User: The target is a bacterial rhodanese-related sulfurtransferase, possibly a single domain of it: MQTIDRESLRLKMRSADDLTVVEVLPKKSYDKFHIPGAINVPVGSDDFAERIQAAANKDDEVVVYCQNTECDASPRAAEKMEKLGFTKVFDYEAGKDDWRDAGLPVEPH

The starting binder is a nanobody: QLQLVESGGGLVQAGGSMRLSCAASRNIRFMNVGWHRQAPGKQRELVAKIYDGKIEYADSVKGRFTISRDNTKNTVYLQMNSLKVEDTAVYYCAAFDDRTQRRYWGQGTQVTVSS

In silico complex, binder last:
């Protein structure tokens, strides 16, 4: 599992051919705000493995993130995904707080 | 939301030419645009883009393909000349809005080059 910083994530979002960005927090957190275009697959849900495999191919680039550096949901999700056979998983460790605090747009809005 | 719809694909003989169009549902004047393709069993790859006013091409299509846009028609074009069998793929239009950080994809149009 690799980590990725904010600027590398922005570059991937602008240029990658087969990128999926996944917020792994509960739906309530996702609904408050999320990185534009991100989908929500909570790592704590019983159907995480089913949902993540439906959302992306195992050879696609997938970026997972959660709230901030104190959140362990995204490294847990990345580890689960590697065990499922995903080969290009990146953990945006700084999370969506870092994204918002940098002044970047969020959704909804 | 933005919808992108590709057209102009089909069957063409090797050495021939084809022009793809991508119609946008709203004004895309300030968006970054591009064409990508996915051949059977392969990952999707960049073909051409207009990002920040700069045009870039994949090495495999340089000199043969030309990307352009007509902002009055909200349309992006890909002119494909000297087509090869290796150009056979589904071609996708893409747009990226730097203001919202949102990427949009069309549903694709099939291009088949026969020998």
């Amino acid at each position: 599992m690799q980590t990725i910083d904010r600027e590398s994530l922005r570059l991937k979002m602008r240029s990658a051919d087969d990128l999926t960005v996944v917020e792994v927090l509960p739906k309530k957190s996702y609904d408050k705000f999320h990185i534009p275009g991100a989908i929500n697959v909570p790592v704590g849900s019983d159907d995480f493995a089913e949902r993540i495999q439906a959302a992306a191919n195992k050879d696609d680039e997938v970026v997972v993130y959660c709230q901030n550096t104190e959140c362990d949901a995204s490294p847990r999700a990345a580890e689960k995904m590697e065990k499922l056979g995903f080969t290009k998983v990146f953990d945006y460790e700084a999370g969506k707080d870092d994204w918002r605090d940098a002044g970047l747009p969020v959704e909804p809005h | 939301q933005l919808q992108l719809v590709e057209s102009g694909g089909g069957l063409v003989q090797a050495g021939g030419s084809m022009r793809l169009s991508c119609a946008a549902s709203r004004n895309i004047r300030f968006m970054n645009v591009g064409w990508h393709r996915q051949a059977p069993g392969k990952q999707r790859e960049l073909v051409a883009k207009i990002y920040d006013g700069k045009i870039e091409y994949a090495d495999s299509v340089k000199g043969r393909f030309t990307i352009s846009r007509d902002n009055t028609k909200n349309t992006v074009y890909l002119q494909m000349n000297s087509l090869k069998v290796e150009d056979t793929a589904v071609y996708y239009c893409a747009a990226f809005d730097d203001r919202t950080q949102r990427r949009y994809w069309g549903q694709g149009t099939q291009v088949t080059v026969s020998s």

Where do they meet?

Expert: The target's site comprises R10, M13, R14, S15 and W99 in helices, and A16, D17, P36, G37, N57, P105 and E107 in loops. Numbering is sequential along each chain, not by an antibody scheme. All structures and binding outcomes here are computed, not measured.

User: Binder F96, in CDR3, packs against target M13 and R14. Hypothetically, would F96->H make binding worse or better?

Expert: Far worse, by prediction. No reliable binding pose emerges. Histidine is smaller and more polar, so it probably covers the methionine and the arginine's hydrocarbon stem poorly.

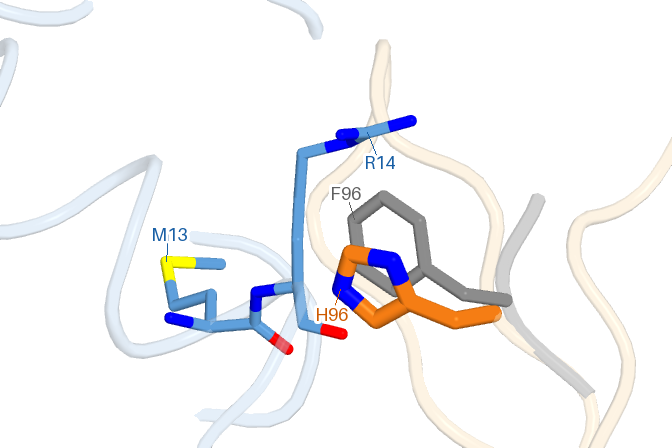
F96->H overlaid on the earlier pose, with the old side chain gray, the new one orange, and target M13 and R14 blue. These views use one predicted model apiece and draw its polar contacts as dashes; the text follows the consensus of the predictions, so the two can differ.

User: Binder R102, in CDR3, rests against target G37 and E107, forming a salt bridge with the latter. Tag R102->H as better, worse or a tie.

Expert: Worse, by a large predicted margin, with no dependable placement on the target. Histidine is shorter and mostly neutral, which likely costs the salt bridge.

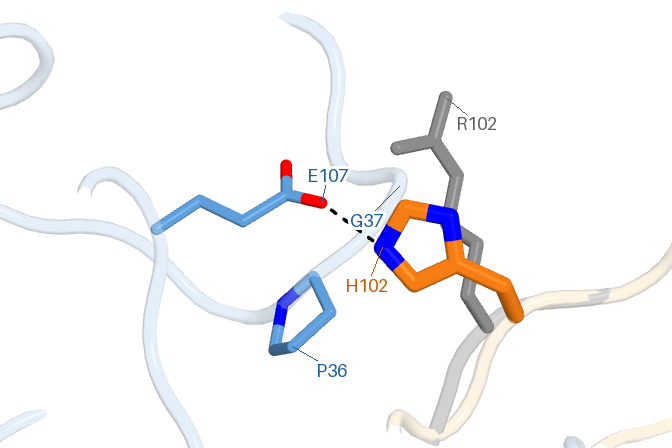
R102->H with target P36, G37 and E107.

User: Binder Y51, in CDR2, lies against target R14 and hydrogen-bonds to its backbone. After Y51->V plus F96->N, which alters the contact with target M13 and R14, does the binder attach better?

Expert: No, it is predicted to attach far less well, and its pose is uncertain. Removing both aromatic rings may uncover R14, though their effects cannot be separated here.

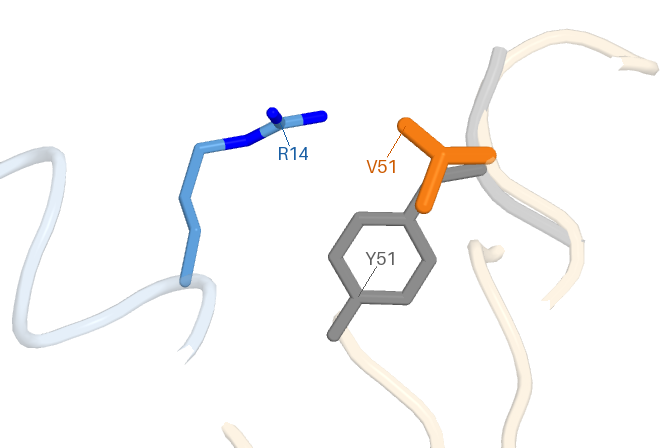
Y51->V overlaid on the earlier pose, beside target R14.

User: In CDR3, binder D98 forms a salt bridge with target R14, while R99 grazes target P105. Does D98->N with R99->S sacrifice binding strength?

Expert: Yes, much of the predicted strength goes, and no convincing pose remains. Neutralizing R14's partner is a plausible cause, but the serine could contribute too.

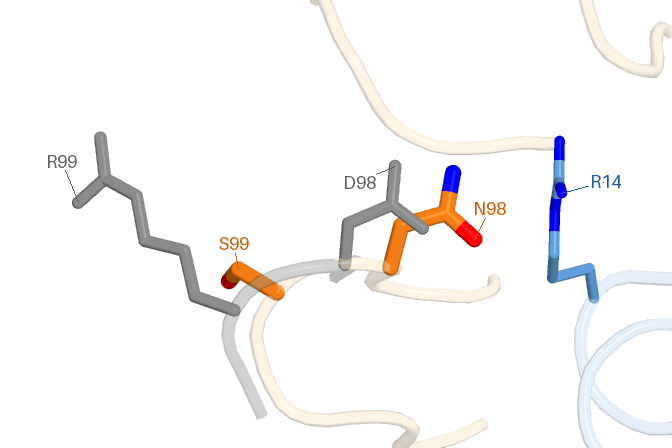
D98->N and R99->S with target R14.

User: Would R102->K, at the binder's contact with target G37 and E107, make binding worse or better?

Expert: Far worse in the model, without a trustworthy pose. Lysine keeps the positive charge, so this and the histidine result suggest that arginine's reach or flat, hydrogen-bonding tip matters.

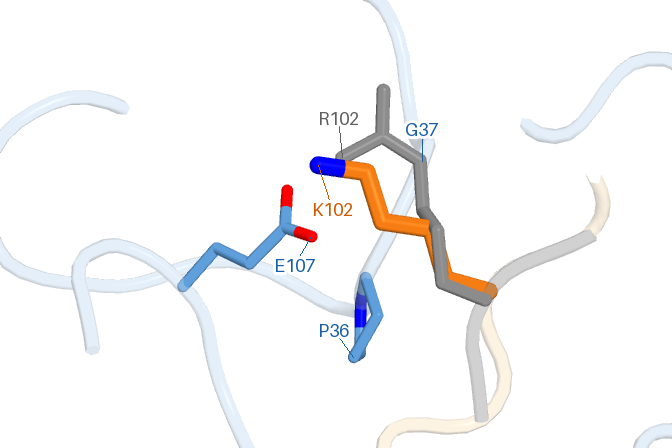
R102->K overlaid on the earlier pose, near target P36, G37 and E107.

User: Binder D52, in CDR2, also forms a salt bridge with target R14. Is D52->Y better, worse or a tie?

Expert: Much worse, as computed, and the binder cannot be placed with confidence. Tyrosine removes the negative charge and adds bulk, either of which could disturb the fit around R14.

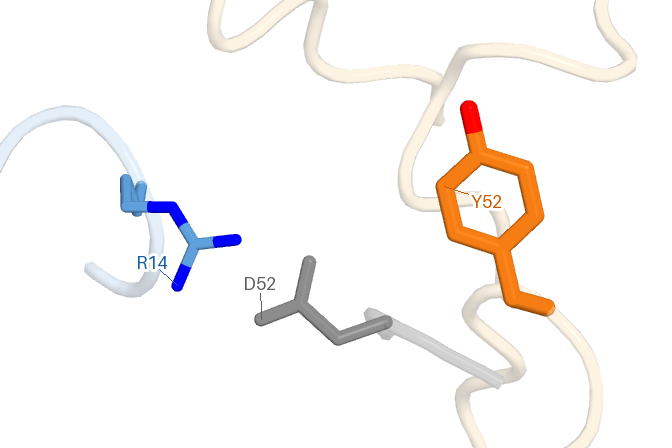
D52->Y overlaid on the earlier pose, beside target R14.

User: Binder R103, in CDR3, hydrogen-bonds to the backbone of target M13 and R14. After R103->T, does the binder attach better?

Expert: No, predicted attachment is far weaker, with no clear pose. Threonine is probably too short to reach those backbone oxygens. The starting design is still the running best.

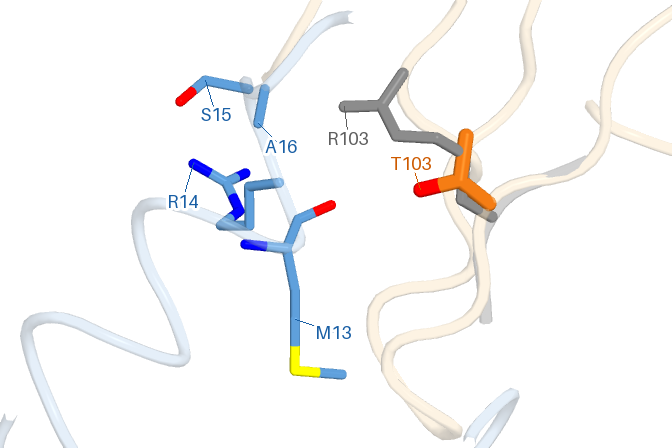
R103->T overlaid on the earlier pose, with target M13, R14, S15 and A16.

User: Binder T100, in CDR3, only brushes target P36 and P105. Does T100->S sacrifice binding strength?

Expert: No, predicted strength improves, and this candidate becomes the running best. Serine brushes the same prolines, so the contacts do not explain the gain.

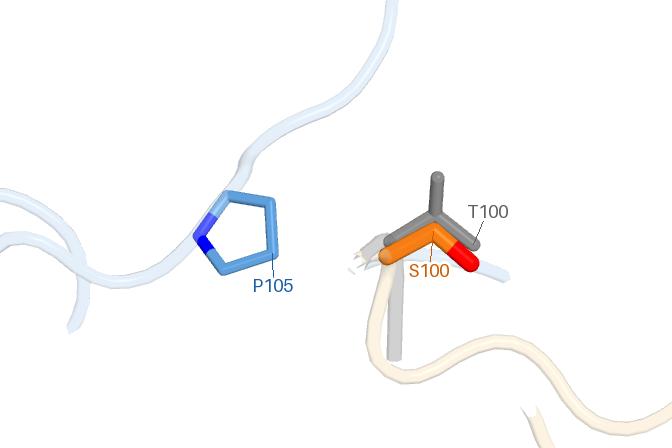
T100->S near target P105.

User: Next door, binder Q101 packs against target W99 and P105. With S100 retained, would Q101->M make binding worse or better?

Expert: Better, by prediction, so M101 joins the running best. It keeps those contacts and adds target R10, M13 and P36, while binder framework residue H36 gains packing against target A16. A flexible, nonpolar side chain seems to suit this largely hydrophobic patch better than an amide.

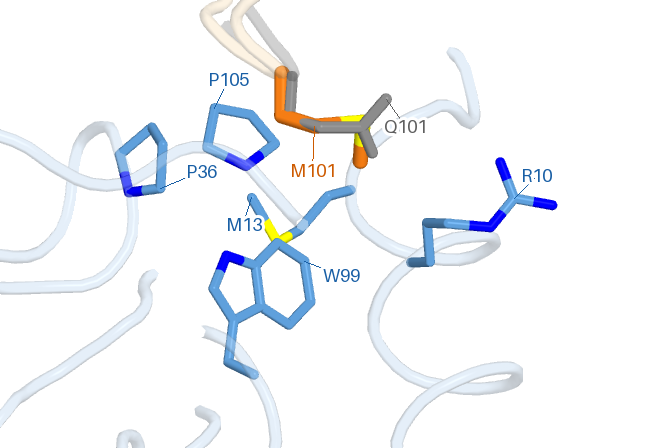
Q101->M among target R10, M13, P36, W99 and P105.

User: Binder Y51 holds target R14 through packing and a backbone hydrogen bond, and D98 through a salt bridge. Tag Y51->I with D98->E as better, worse or a tie.

Expert: Worse in the model, so the pair is dropped. E98 keeps the bridge and packs against R14, but I51 hardly reaches that arginine. Either the lost tyrosine contacts or the longer acid might be responsible.

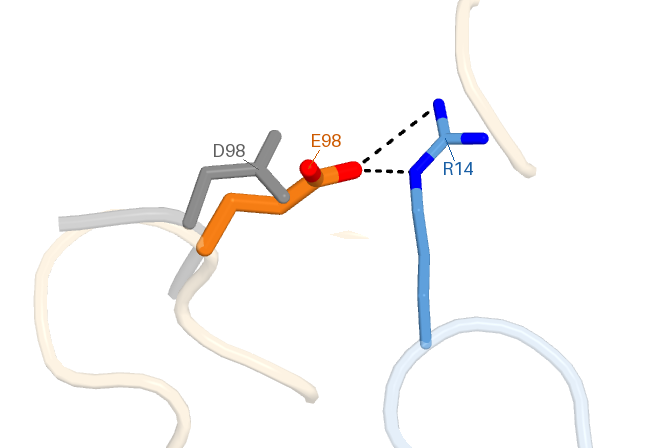
D98->E beside target R14.

User: Binder M101 sits among target R10, M13, P36, W99 and P105. After M101->F, does the binder attach better?

Expert: No, it is expected to attach less well, and M101 stays. Phenylalanine touches the same residues plus target R14, so lost contacts are not the explanation. A rigid ring may fit less comfortably than a flexible chain.

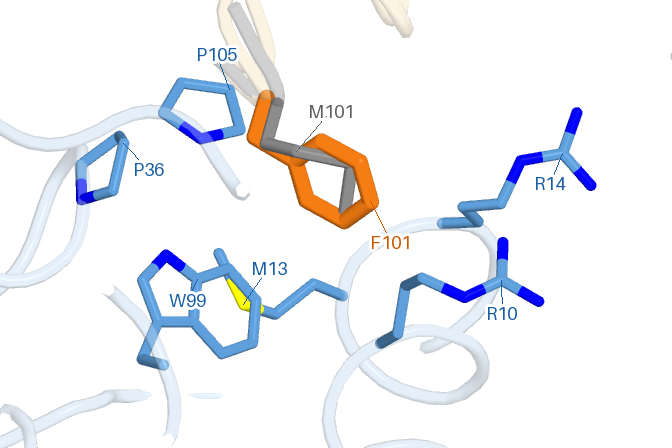
M101->F among target R10, M13, R14, P36, W99 and P105.

User: Does Y51->E, replacing the binder tyrosine that leans on target R14 and bonds to its backbone, sacrifice strength?

Expert: Yes, predicted strength falls, although E51 forms a salt bridge with R14. Binder H36 shifts from target A16 to D17, binder L46 leaves A16, and binder R103 loses a hydrogen bond to the target S15 backbone. With binder D52 and D98 already paired to R14, another acid may add too little to offset these losses.

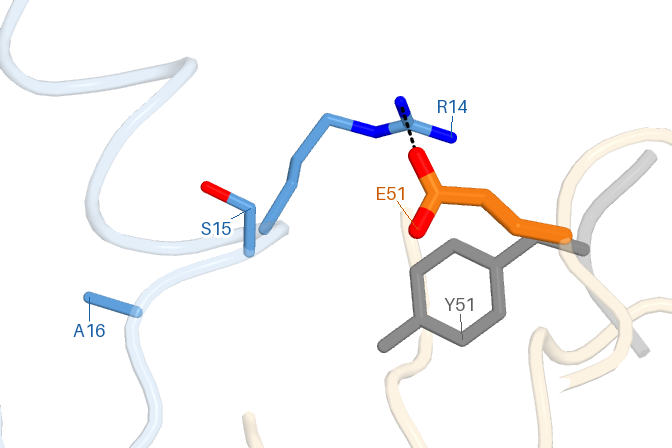
Y51->E with target R14, S15 and A16.

User: Binder N32, in CDR1, makes only glancing contact with target R14, which Y51 packs against and hydrogen-bonds to. Would N32->P with Y51->I make binding worse or better?

Expert: Better, as modelled, and both enter the running best. P32 packs against R14 and I51 against target S15. Binder K49 gains a hydrogen bond to the S15 backbone, D98 adds packing on R14, and R102 on target P36. Meanwhile, binder H36 and L46 leave target A16, and binder R44 loses its salt bridge with target D18.

Proline may supply the cover for R14 that tyrosine provided. That would fit I51 faring worse alongside E98, but neither change is tested alone.

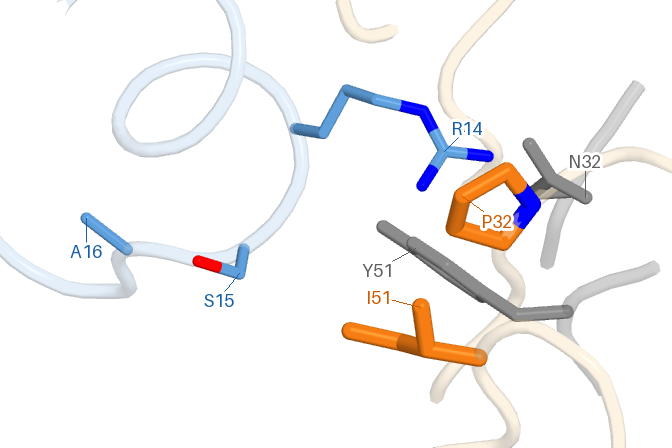
Y51->I and N32->P with target R14, S15 and A16.

User: In this running best, binder F96 still lies against target M13 and R14. Is F96->L better, worse or a tie?

Expert: Worse, by prediction. Leucine keeps R14 but loses M13, and binder R102 comes away from target P36. Though hydrophobic, leucine apparently lacks the ring's span.

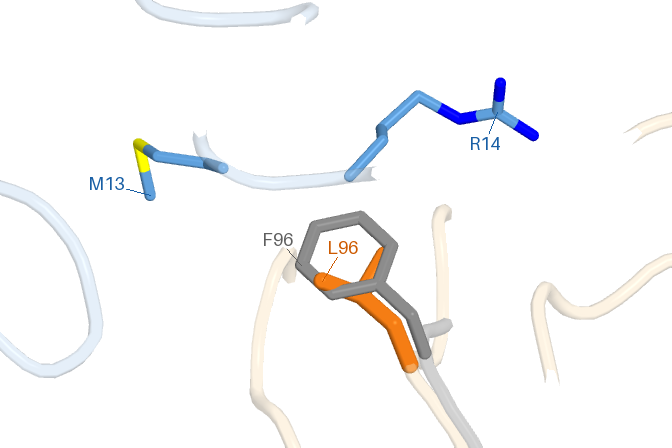
F96->L beside target M13 and R14.

User: After F96->Q, at that same contact with M13 and R14, does the binder attach better?

Expert: No, computed attachment is far weaker, so F96 stays. Glutamine also touches R14 without M13, and binder R102 loses target G37. The larger drop than with leucine suggests that polarity adds a penalty beyond losing the ring.

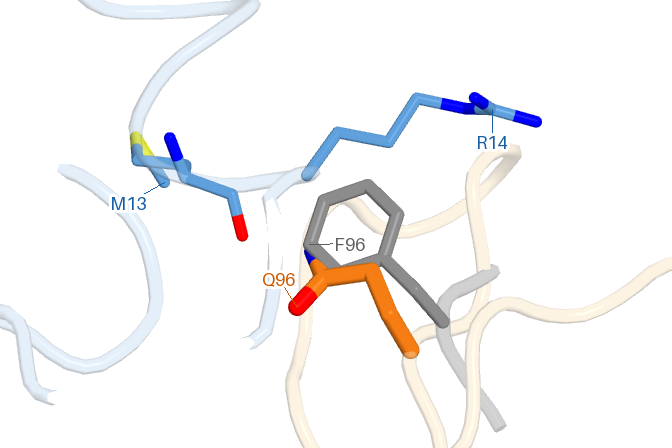
F96->Q beside target M13 and R14.

User: Binder S100 skims target P36 and P105. Does S100->F sacrifice binding strength?

Expert: No, predicted strength is about the same, and the running best keeps S100. The ring also just skims the prolines, while binder R102 loses packing against target P36 and E107. This position probably lies at the rim, where extra bulk buys little.

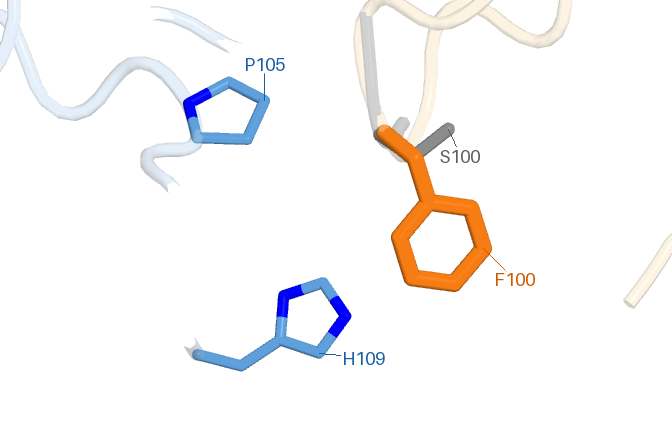
S100->F near target P105 and H109.

User: Binder D98 packs against target R14 and pairs with its charge, while S100 lightly touches target P36 and P105. Would D98->F with S100->R make binding worse or better?

Expert: Far worse in the prediction, with no credible pose, so neither is kept. Losing the salt bridge is a likely cause, as with D98->N, but both candidates carry another change that could share the blame.

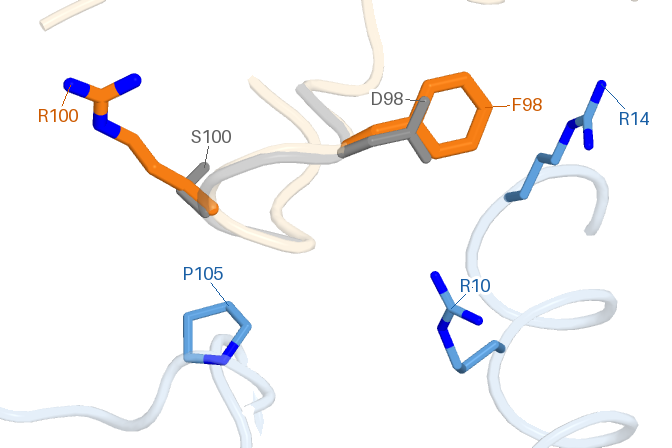
D98->F and S100->R with target R10, R14 and P105.

User: Which design ranks highest overall?

Expert: The one carrying N32->P, Y51->I, T100->S and Q101->M: QLQLVESGGGLVQAGGSMRLSCAASRNIRFMPVGWHRQAPGKQRELVAKIIDGKIEYADSVKGRFTISRDNTKNTVYLQMNSLKVEDTAVYYCAAFDDRSMRRYWGQGTQVTVSS

It is predicted to bind far better than the start, with moderate confidence in the modelled interface.

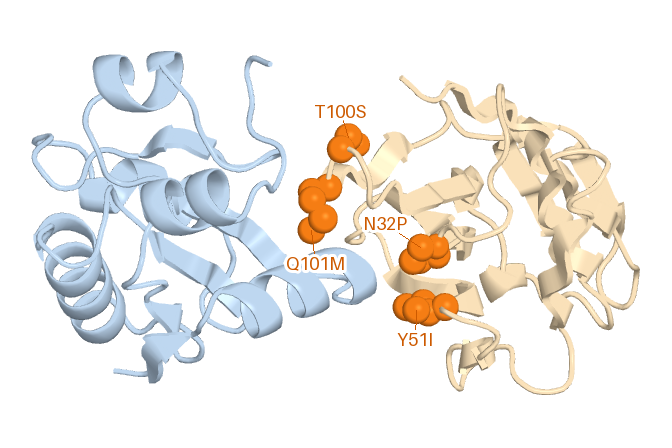
The whole final complex, with the target pale blue, the binder pale orange, and side chains that differ from the start as orange spheres.

User: What does this target want from a binder?

Expert: The predictions favor surrounding target R14 with both charge and packing: aspartates at binder positions 52 and 98, a phenylalanine at 96 that also reaches target M13, and an arginine at 103 that bonds to the backbone of both residues. Binder P32 and I51 are favored as a pair, covering target R14 and S15. Nearby, binder K49 and L46 engage target D17, though neither is varied.

They also favor a flexible, nonpolar methionine at binder 101 for the patch around target W99, and arginine at 102 for target E107. At binder 100, serine ranks above threonine and about level with phenylalanine.

The predictions disfavor smaller or polar residues at binder 96, lysine or histidine at 102, threonine at 103, phenylalanine at 101, an extra acid at 51, and candidates that remove the acid at 52 or 98.